Our target is the Sushi domain-containing protein of Petromyzon marinus.

Target sequence: LFALVMYKQLSMCCVSAQLCNLDIKIKGGDVILPRNPIPGSILHYVCPDGAYPYPVAWRVCQRDGSWTPLLSDSREHSILASCNPMTCVQPLEFENGEFYPRKSVYKVGDKIQFSCYSGFRVYGSSFLSCQSNGKWNGSLPICDDDEAFCHNPGIPFGSRKSGKDYNLEGVVTYTCPANLIPSGTLKRVCLSNHQWSGKEPSCESRYSFDTAEDIEEALNNTML

Starting minibinder: QSPFEEQLKVLESRMEPLKEQMELVKELQEEGLGSEETKAYLKQLEREYKKTQESKKVVKEAM

In silico complex, binder last:
């Protein structure tokens, strides 16, 4: 009787109560699992080029022997992690011209071309390709007639702009949709030096990267 | 300014799970249950938390 009770407690301590399950998968990718899946250990997902792990890239083994849940930023549960195709942030608005094709989602390899209406000159890249890091391969296209005190400030992809007065003291304001991360200066004023105040704004995806080195550097720091 | 207030709420809600994960990882490390991979994960969480804080500042400055 005592031997049976002691055996059950040792068994639960060593096996079922303290260790996380190693039968963990991701659709379209691989899982790097810890050798010893005790509480505090980490698993992380690896996806092929042009894809990213969703909804999370890493999970922690908790004290109860479960991995942290597959929760998105909006706290929705997923049953299975997946490698989702990388996308580039779409243009929501474009002034004084057109762009083609118009898509709700631009995937790696997709291309987009901009043209300006008569009387406007194109600045930046009139032809862009979506790269495997989730970034377009050129600079923001802008159509400008060069008549105002400040240049047309453009509309960063993913943003919406209000304000069309590009003369001295004119104000423009930018907003990002909820799923994108704003940066730079979202309210800009045309200054006497012919420049917009602050820094150029952007709406950035959480899943796009400036370089693959940022990801590998984070992972490789554990080796040094 | 309704759009900026909505953006702030979204950014604040993104910070909550990051803070929870950072706290969990720190507690496990203090108990001696961490690894080098756990340290790398904590640095990644701290980078994301700081980036989100900076985005909140950007939004507040436009309000």
């Amino acid at each position: 009787l005592f031997a049976l009770v002691m055996y059950k407690q040792l068994s639960m301590c060593c096996v079922s109560a303290q260790l996380c399950n190693l039968d963990i998968k991701i659709k379209g990718g691989d899982v790097i699992l810890p050798r010893n899946p005790i509480p505090g250990s980490i698993l992380h997902y690896v996806c092929p080029d042009g894809a990213y792990p969703y909804p999370v890239a890493w999970r922690v083994c908790q004290r109860d022997g479960s991995w942290t849940p597959l929760l998105s930023d909006s706290r929705e549960h997923s049953i299975l992690a997946s490698c989702n195709p990388m996308t580039c942030v779409q243009p929501l608005e474009f002034e004084n011209g057109e762009f083609y094709p118009r898509k709700s989602v631009y995937k790696v390899g997709d291309k987009i071309q901009f043209s300006c209406y008569s009387g406007f000159r194109v600045y930046g890249s009139s032809f862009l390709s979506c790269q495997s890091n989730g970034k377009w391969n050129g600079s923001l296209p802008i159509c400008d007639d060069d008549e105002a005190f400040c240049h047309n400030p453009g509309i960063p992809f993913g943003s919406r702009k209000s304000g069309k007065d590009y003369n001295l003291e004119g104000v423009v304001t930018y907003t990002c949709p909820a799923n994108l991360i704003p940066s730079g200066t979202l309210k800009r004023v045309c200054l006497s030096n012919h420049q917009w105040s602050g820094k150029e704004p952007s709406c950035e995806s959480r899943y796009s990267f400036d370089t693959a080195e940022d990801i590998e550097e984070a992972l490789n720091n554990t080796m040094l | 300014q309704s759009p900026f207030e909505e953006q702030l709420k979204v950014l604040e809600s993104r910070m909550e799970p990051l803070k929870e994960q950072m706290e969990l990882v720190k507690e496990l490390q203090e108990e001696g249950l961490g690894s080098e991979e756990t340290k790398a994960y904590l640095k990644q969480l701290e980078r994301e938390y700081k980036k989100t804080q900076e985005s909140k500042k950007v939004v507040k400055e436009a309000m």

Every structure here is computed, and every change in binding is a model's judgment of a predicted interface, not a measurement.

## Step 1: L24Q + Q44E

We begin with the binder's Leu24, in helix 1, which rests against target Val60, and Gln44, in helix 2, which has no lasting partner. Predicted affinity holds steady, so we keep the starting design. Gln24 only grazes target Gln62 and Glu44 finds no partner, suggesting that the leucine's contact is dispensable.

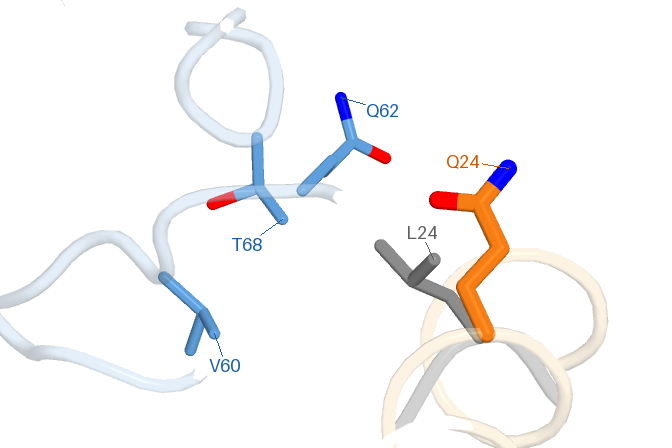
L24Q near target Val60, Gln62 and Thr68, with the old side chain gray, the new one orange and target residues blue. These views use one predicted model apiece and draw its polar contacts as dashes; the text goes by what most predictions agree on, which may be fewer bonds.

## Step 2: E36K + E37R

Both these helix 2 glutamates lie against target Thr222. With their charges reversed, the design ranks about the same and is set aside. Lys36 skims Thr222 while Arg37 meets target Ile42. Neither forms a salt bridge, which may explain the indifference to charge.

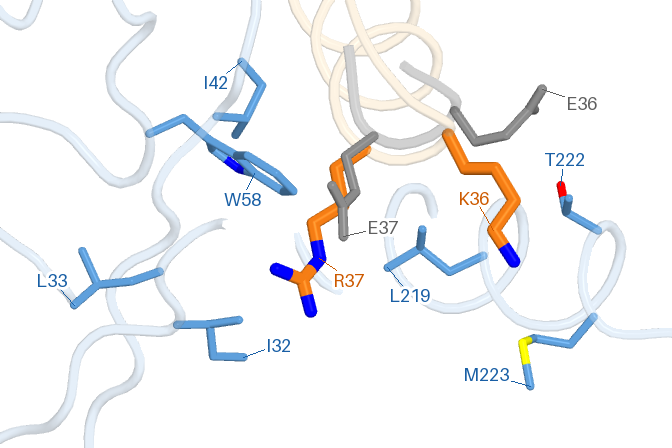
E36K + E37R with target Ile42, Trp58 and Thr222.

## Step 3: R14N + L24E

Arg14, in helix 1, hydrogen-bonds to the target backbone at Ala178 and Asn179 but sits near the like-charged Arg206; Leu24 touches target Val60. The ranking is essentially unchanged, and neither edit stays. Asn14 gives up those bonds, while Glu24 forms a salt bridge with target Arg63, so losses and gains may cancel.

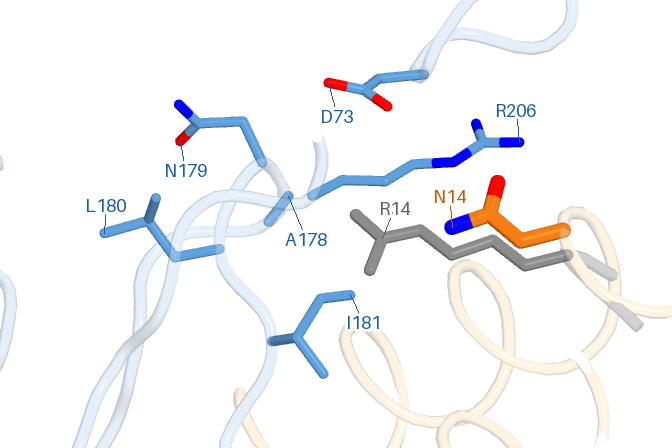
R14N beside target Ala178, Asn179 and Arg206.

## Step 4: Q7N + S55G

Gln7, in helix 1, just brushes target Cys176. Ser55, in helix 2, rests on target Pro182 and hydrogen-bonds to its backbone. Predicted affinity rises, and this becomes the current lead.

Asn7 hydrogen-bonds to the target backbone at Pro177, Ala178 and Leu180, while Gly55 keeps only light contact. The shorter amide seems to fit this loop well, though glycine may help by making room, and we cannot divide the credit.

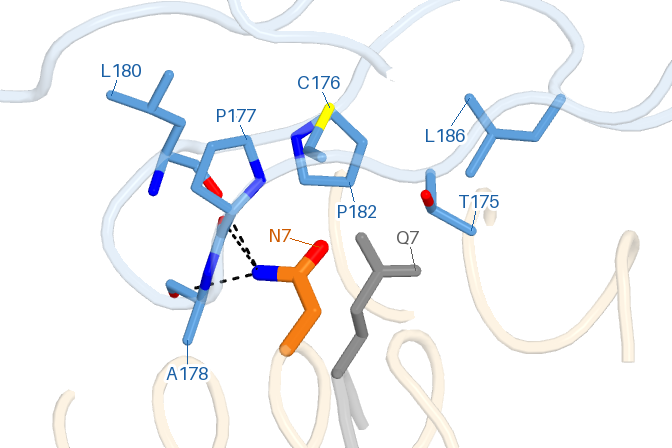
Q7N with target Pro177, Ala178, Leu180 and Pro182.

## Step 5: E37Y

In the current lead, Glu37 lightly touches target Ile42 and Trp58. Tyrosine here ranks worse and is dropped. It lies against both, and reaches target Ala218, Leu219 and Thr222, but binder Asn7 and Arg14 lose backbone bonds to the target's Ala178 and Asn179. The local gain may come at that distant loop's expense.

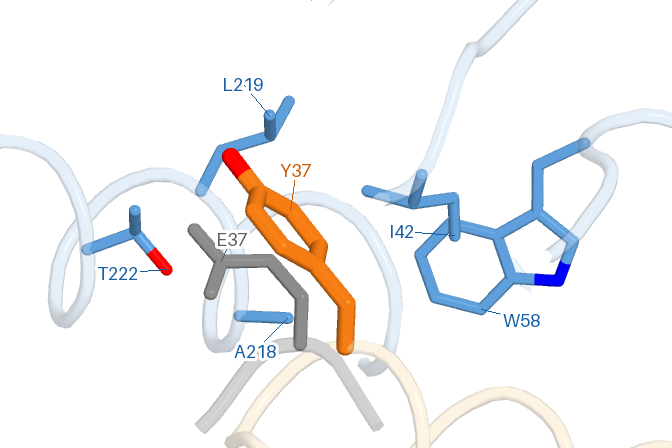
E37Y among target Ile42, Trp58, Ala218, Leu219 and Thr222.

## Step 6: L28Y

Leu28, in helix 1, now leans on target Gly40. With tyrosine the design ranks better, and we carry the edit forward into the current lead.

Tyr28 spreads over target Pro39, Gly40, Val60 and Arg63, and hydrogen-bonds to the Arg63 backbone. Binder Glu27 also gains a salt bridge to Arg63. A broad ring with a polar tip probably suits this mix of nonpolar surface and available backbone.

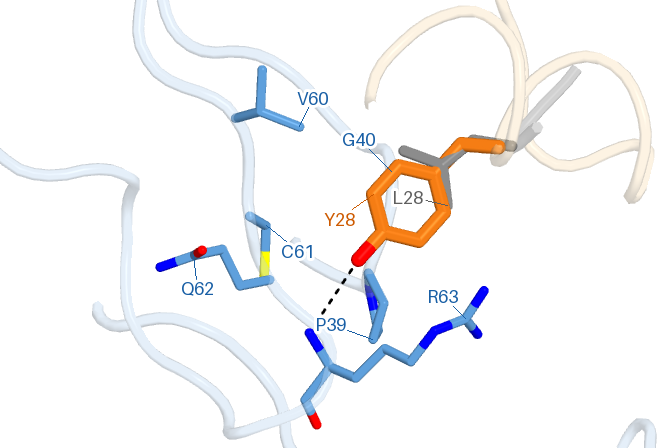
L28Y with target Pro39, Gly40, Val60 and Arg63.

## Step 7: E27G

Next we replace Glu27, the helix 1 residue making that new salt bridge to target Arg63. Predicted affinity hardly moves, and the current lead stands. Gly27 has no lasting contact, so the bridge appears to contribute little, perhaps because binder Glu31 also pairs with Arg63.

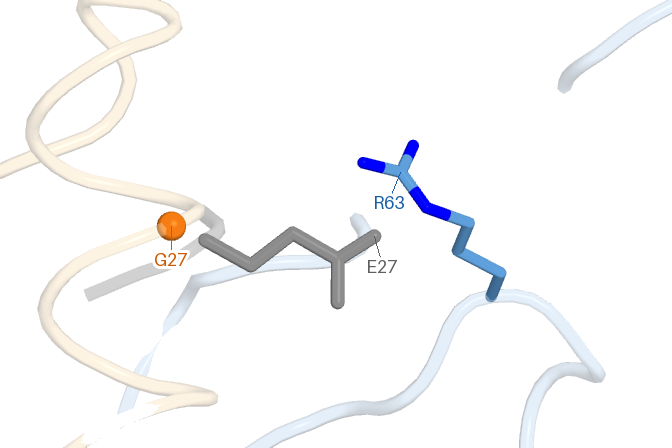
E27G opposite target Arg63.

## Step 8: V59Y

Late in helix 2, Val59 sits against target Pro182. Predicted affinity falls with tyrosine, so valine stays. The ring adds contact with target Leu186, but binder Asn7 trades its bonds to target Pro177 and Ala178 for one to Cys176. The extra bulk probably disturbs its neighbors' fit.

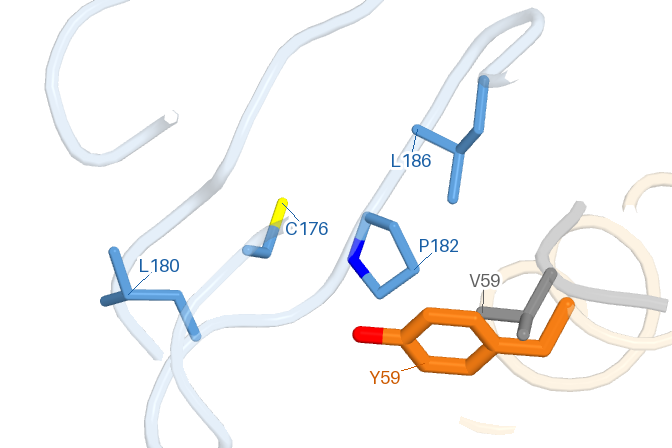
V59Y near target Cys176, Pro182 and Leu186.

## Step 9: R14Q + A40S

Arg14 now forms a salt bridge with target Asp73, bonds to the Asn179 backbone and lies against Arg206. Binder Ala40, in helix 2, has no regular partner. The pair ranks worse and is discarded.

Gln14 hydrogen-bonds to Arg206, Ser40 grazes target Trp58, and binder Asn7 loses its bonds to target Ala178 and Leu180. That weakened grip may matter more than losing arginine itself, which was tolerated in step 3.

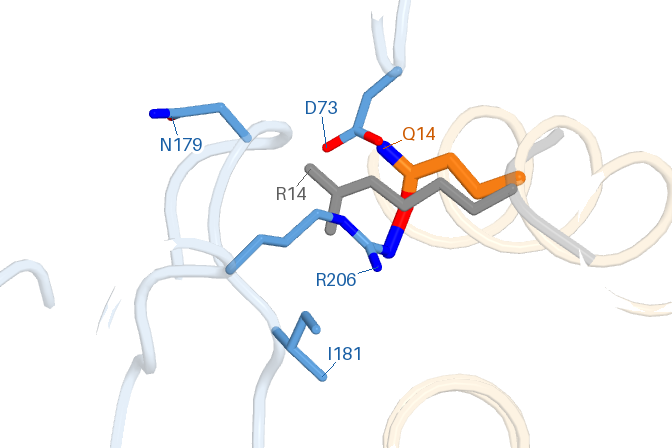
R14Q with target Asp73, Asn179 and Arg206.

## Step 10: E31Q + L33E

Glu31, in helix 1, pairs with target Arg63, and Leu33, in the binder's loop, skims target Ile38, Pro39 and Gly40. Predicted affinity falls, and we keep neither edit. The binder shifts: Gln31 loses the salt bridge, Glu33 hydrogen-bonds to target Asn36, and binder Tyr28 leaves target Pro39 and Val60. Either edit could be unseating the tyrosine.

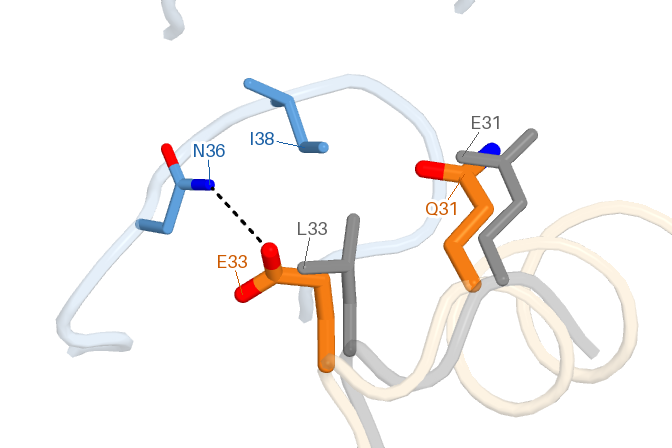
E31Q + L33E near target Asn36 and Ile38, with the old binder laid onto the new pose.

## Step 11: Y28F

Tyr28 covers target Pro39, Gly40, Val60 and Arg63 and bonds to the Arg63 backbone; this edit removes only its hydroxyl. The result ranks worse, so tyrosine remains. Phe28 touches the same residues without the hydrogen bond, good evidence that this bond is part of tyrosine's advantage.

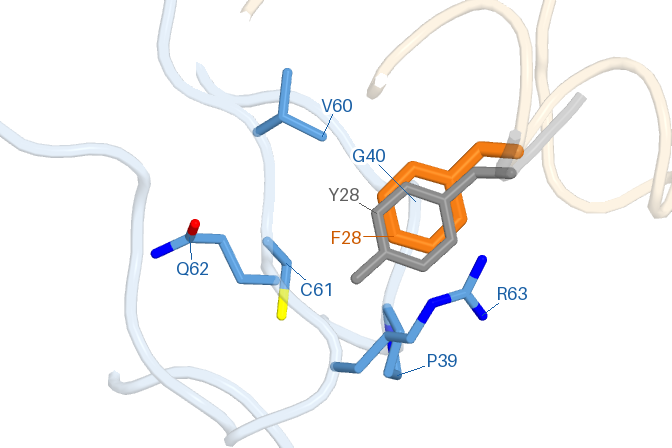
Y28F with target Pro39, Gly40, Val60 and Arg63.

## Step 12: T38I + A40L

In helix 2, Thr38 rests against target Ile42, while Ala40 has no steady partner. Down goes predicted affinity, and the current lead holds. Binder Ile38 only brushes target Gly40 and Ile42, and Leu40 just reaches target Trp58. The larger hydrophobic side chains apparently find nothing useful to fill.

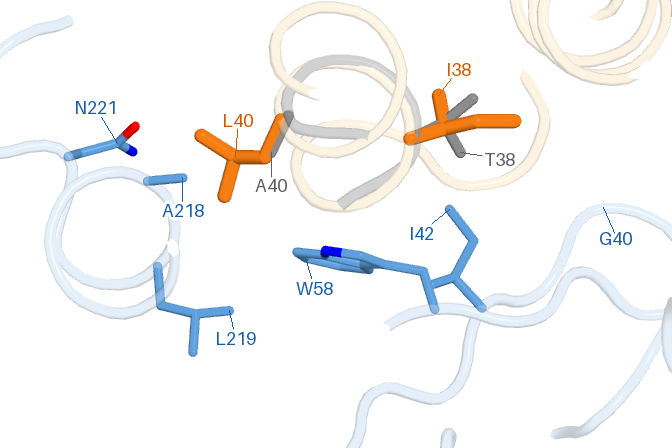
T38I + A40L near target Gly40, Ile42 and Trp58.

## Step 13: L33F + A40S

The binder's loop residue Leu33 lightly contacts target Ile38, Pro39 and Gly40, and Ala40 is unengaged. This design ranks far worse and is rejected. Phe33 settles against Ile38, and Ser40 grazes target Trp58. These modest contact changes do not explain so large a drop.

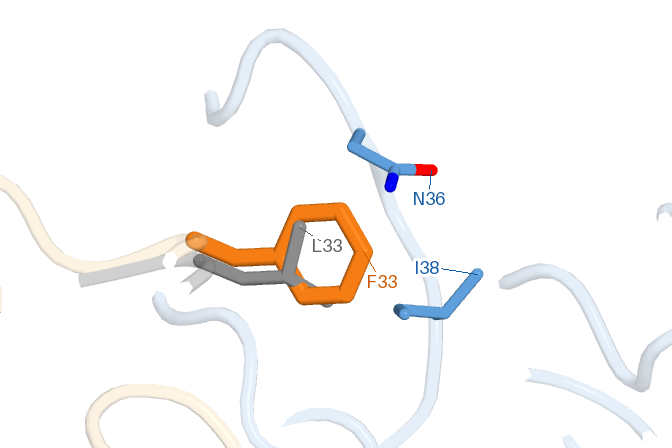
L33F near target Asn36 and Ile38, with the old binder laid onto the new pose.

## Step 14: E37L + Q44K

Back in helix 2, Glu37 skims target Ile42 and Trp58, and Gln44 now hydrogen-bonds to Trp58. Predicted affinity falls, so both originals stay. Leu37 and Lys44 each lie against the tryptophan, but the hydrogen bond is gone. Losing it may contribute, though tyrosine at 37 also ranked worse by itself.

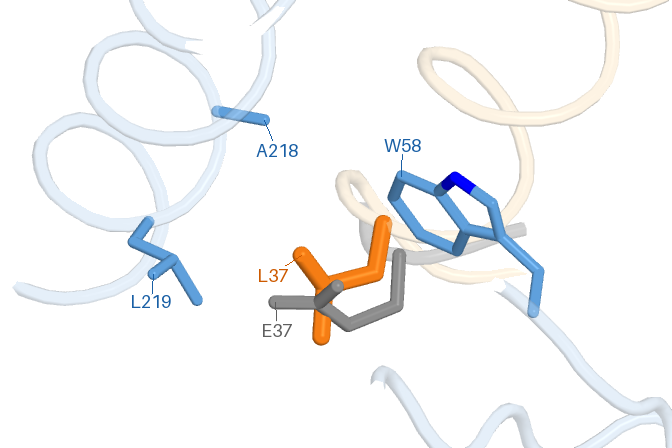
E37L with target Trp58, Ala218 and Leu219.

## Step 15: P3V

Pro3, at the start of helix 1, sits against target Thr175. Valine ranks worse and is not kept. It preserves that contact, yet binder Asn7 exchanges its bonds to target Pro177 and Ala178 for one to Cys176, as in step 8. Proline's rigidity may help position the helix.

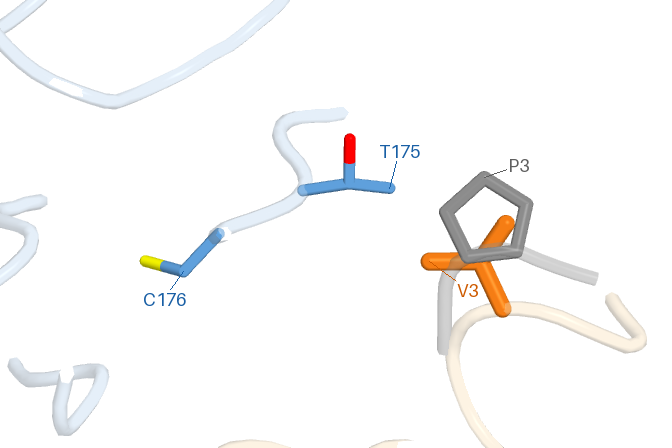
P3V beside target Thr175 and Cys176.

## Step 16: E31R

Here we change Glu31 alone, reversing the charge that pairs with target Arg63. Predicted affinity falls sharply, and glutamate stays. Arg31 merely grazes target Ile38, while binder Tyr28 loses target Pro39, Val60 and its bond to Arg63. Since glutamine also accompanied a displaced tyrosine, the negative charge probably helps hold this region in place.

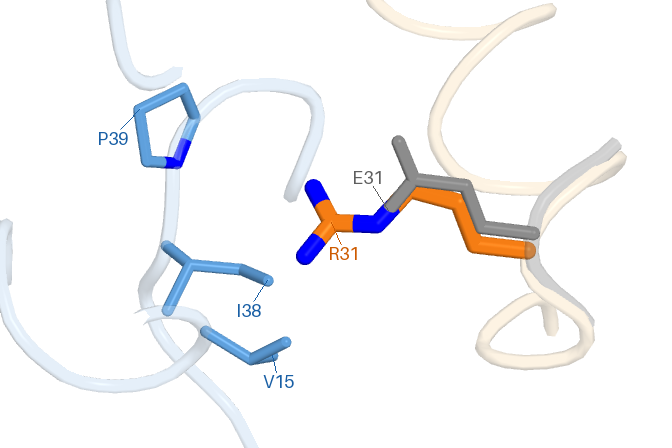
E31R near target Ile38 and Pro39, with the old binder laid onto the new pose.

## Step 17: V25M + Y28L

In helix 1, Val25 just reaches target Val60, and Tyr28 spans the patch from target Pro39 to Arg63. The design ranks worse, leaving the current lead in place. Met25 makes fuller contact with Val60, but Leu28 retains only target Gly40. Methionine apparently cannot make up for the ring and its hydrogen bond.

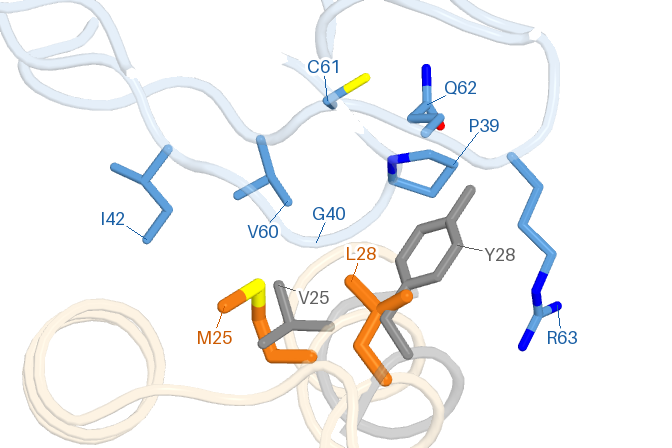
V25M + Y28L with target Pro39, Gly40, Val60 and Arg63.

## Step 18: P3R + Q21D

Also in helix 1, Pro3 contacts target Thr175, and Gln21 brushes target Val60 and Thr68. Predicted affinity falls steeply, and both edits are dropped. Arg3 still touches Thr175, Asp21 lies against Val60, and binder Arg14 loses its bond to target Asn179. Losing proline again, or placing a charge against valine, could be responsible.

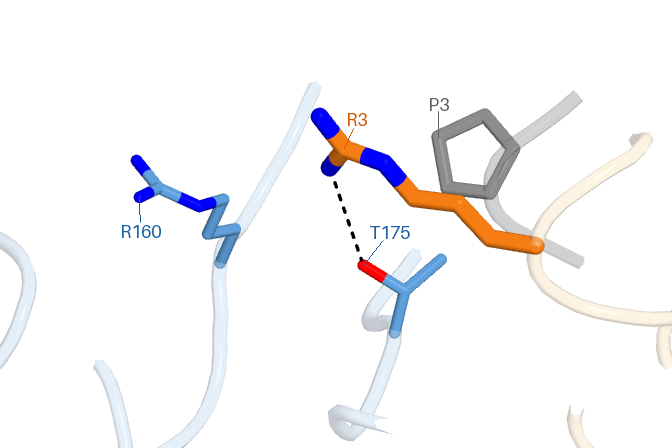
P3R near target Arg160 and Thr175.

## What this target wants

The best design is the one from step 6, carrying Q7N + L28Y + S55G. It ranks far better than the start, and its interface is predicted with confidence.

Final sequence: QSPFEENLKVLESRMEPLKEQMELVKEYQEEGLGSEETKAYLKQLEREYKKTQEGKKVVKEAM

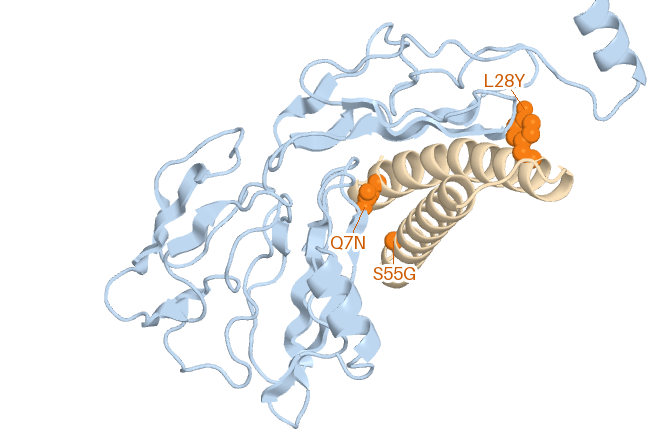
The final complex, with the target pale blue, the binder pale orange and side chains that differ from the start as orange spheres.

The predictions favor a binder that engages the target's backbone in two regions. One takes a short amide, Asn7, bonding to the target's Pro177 to Leu180 loop, with a rigid Pro3 nearby and the small Gly55 that arrived alongside it. The other takes Tyr28, its ring over target Pro39, Gly40 and Val60 and its hydroxyl available to the Arg63 backbone, supported by a negative charge at binder position 31.

Other contacts stay in place without being tested individually. Binder Tyr41 covers target Ile42, Trp58 and Val60; Leu11, Val58 and Ala62 supply nonpolar contact along target Ile181 to Leu186; and Glu48 and Lys51 pair with target Arg206 and Glu204. Binder positions 24, 27 and 36 look more tolerant.

The predictions argue against a positive charge at 31, losing the hydroxyl at 28, replacing Pro3, or putting tyrosine at 37 or 59. Added contact repeatedly fails to help when the backbone bonds of Asn7 or Tyr28 are lost along the way.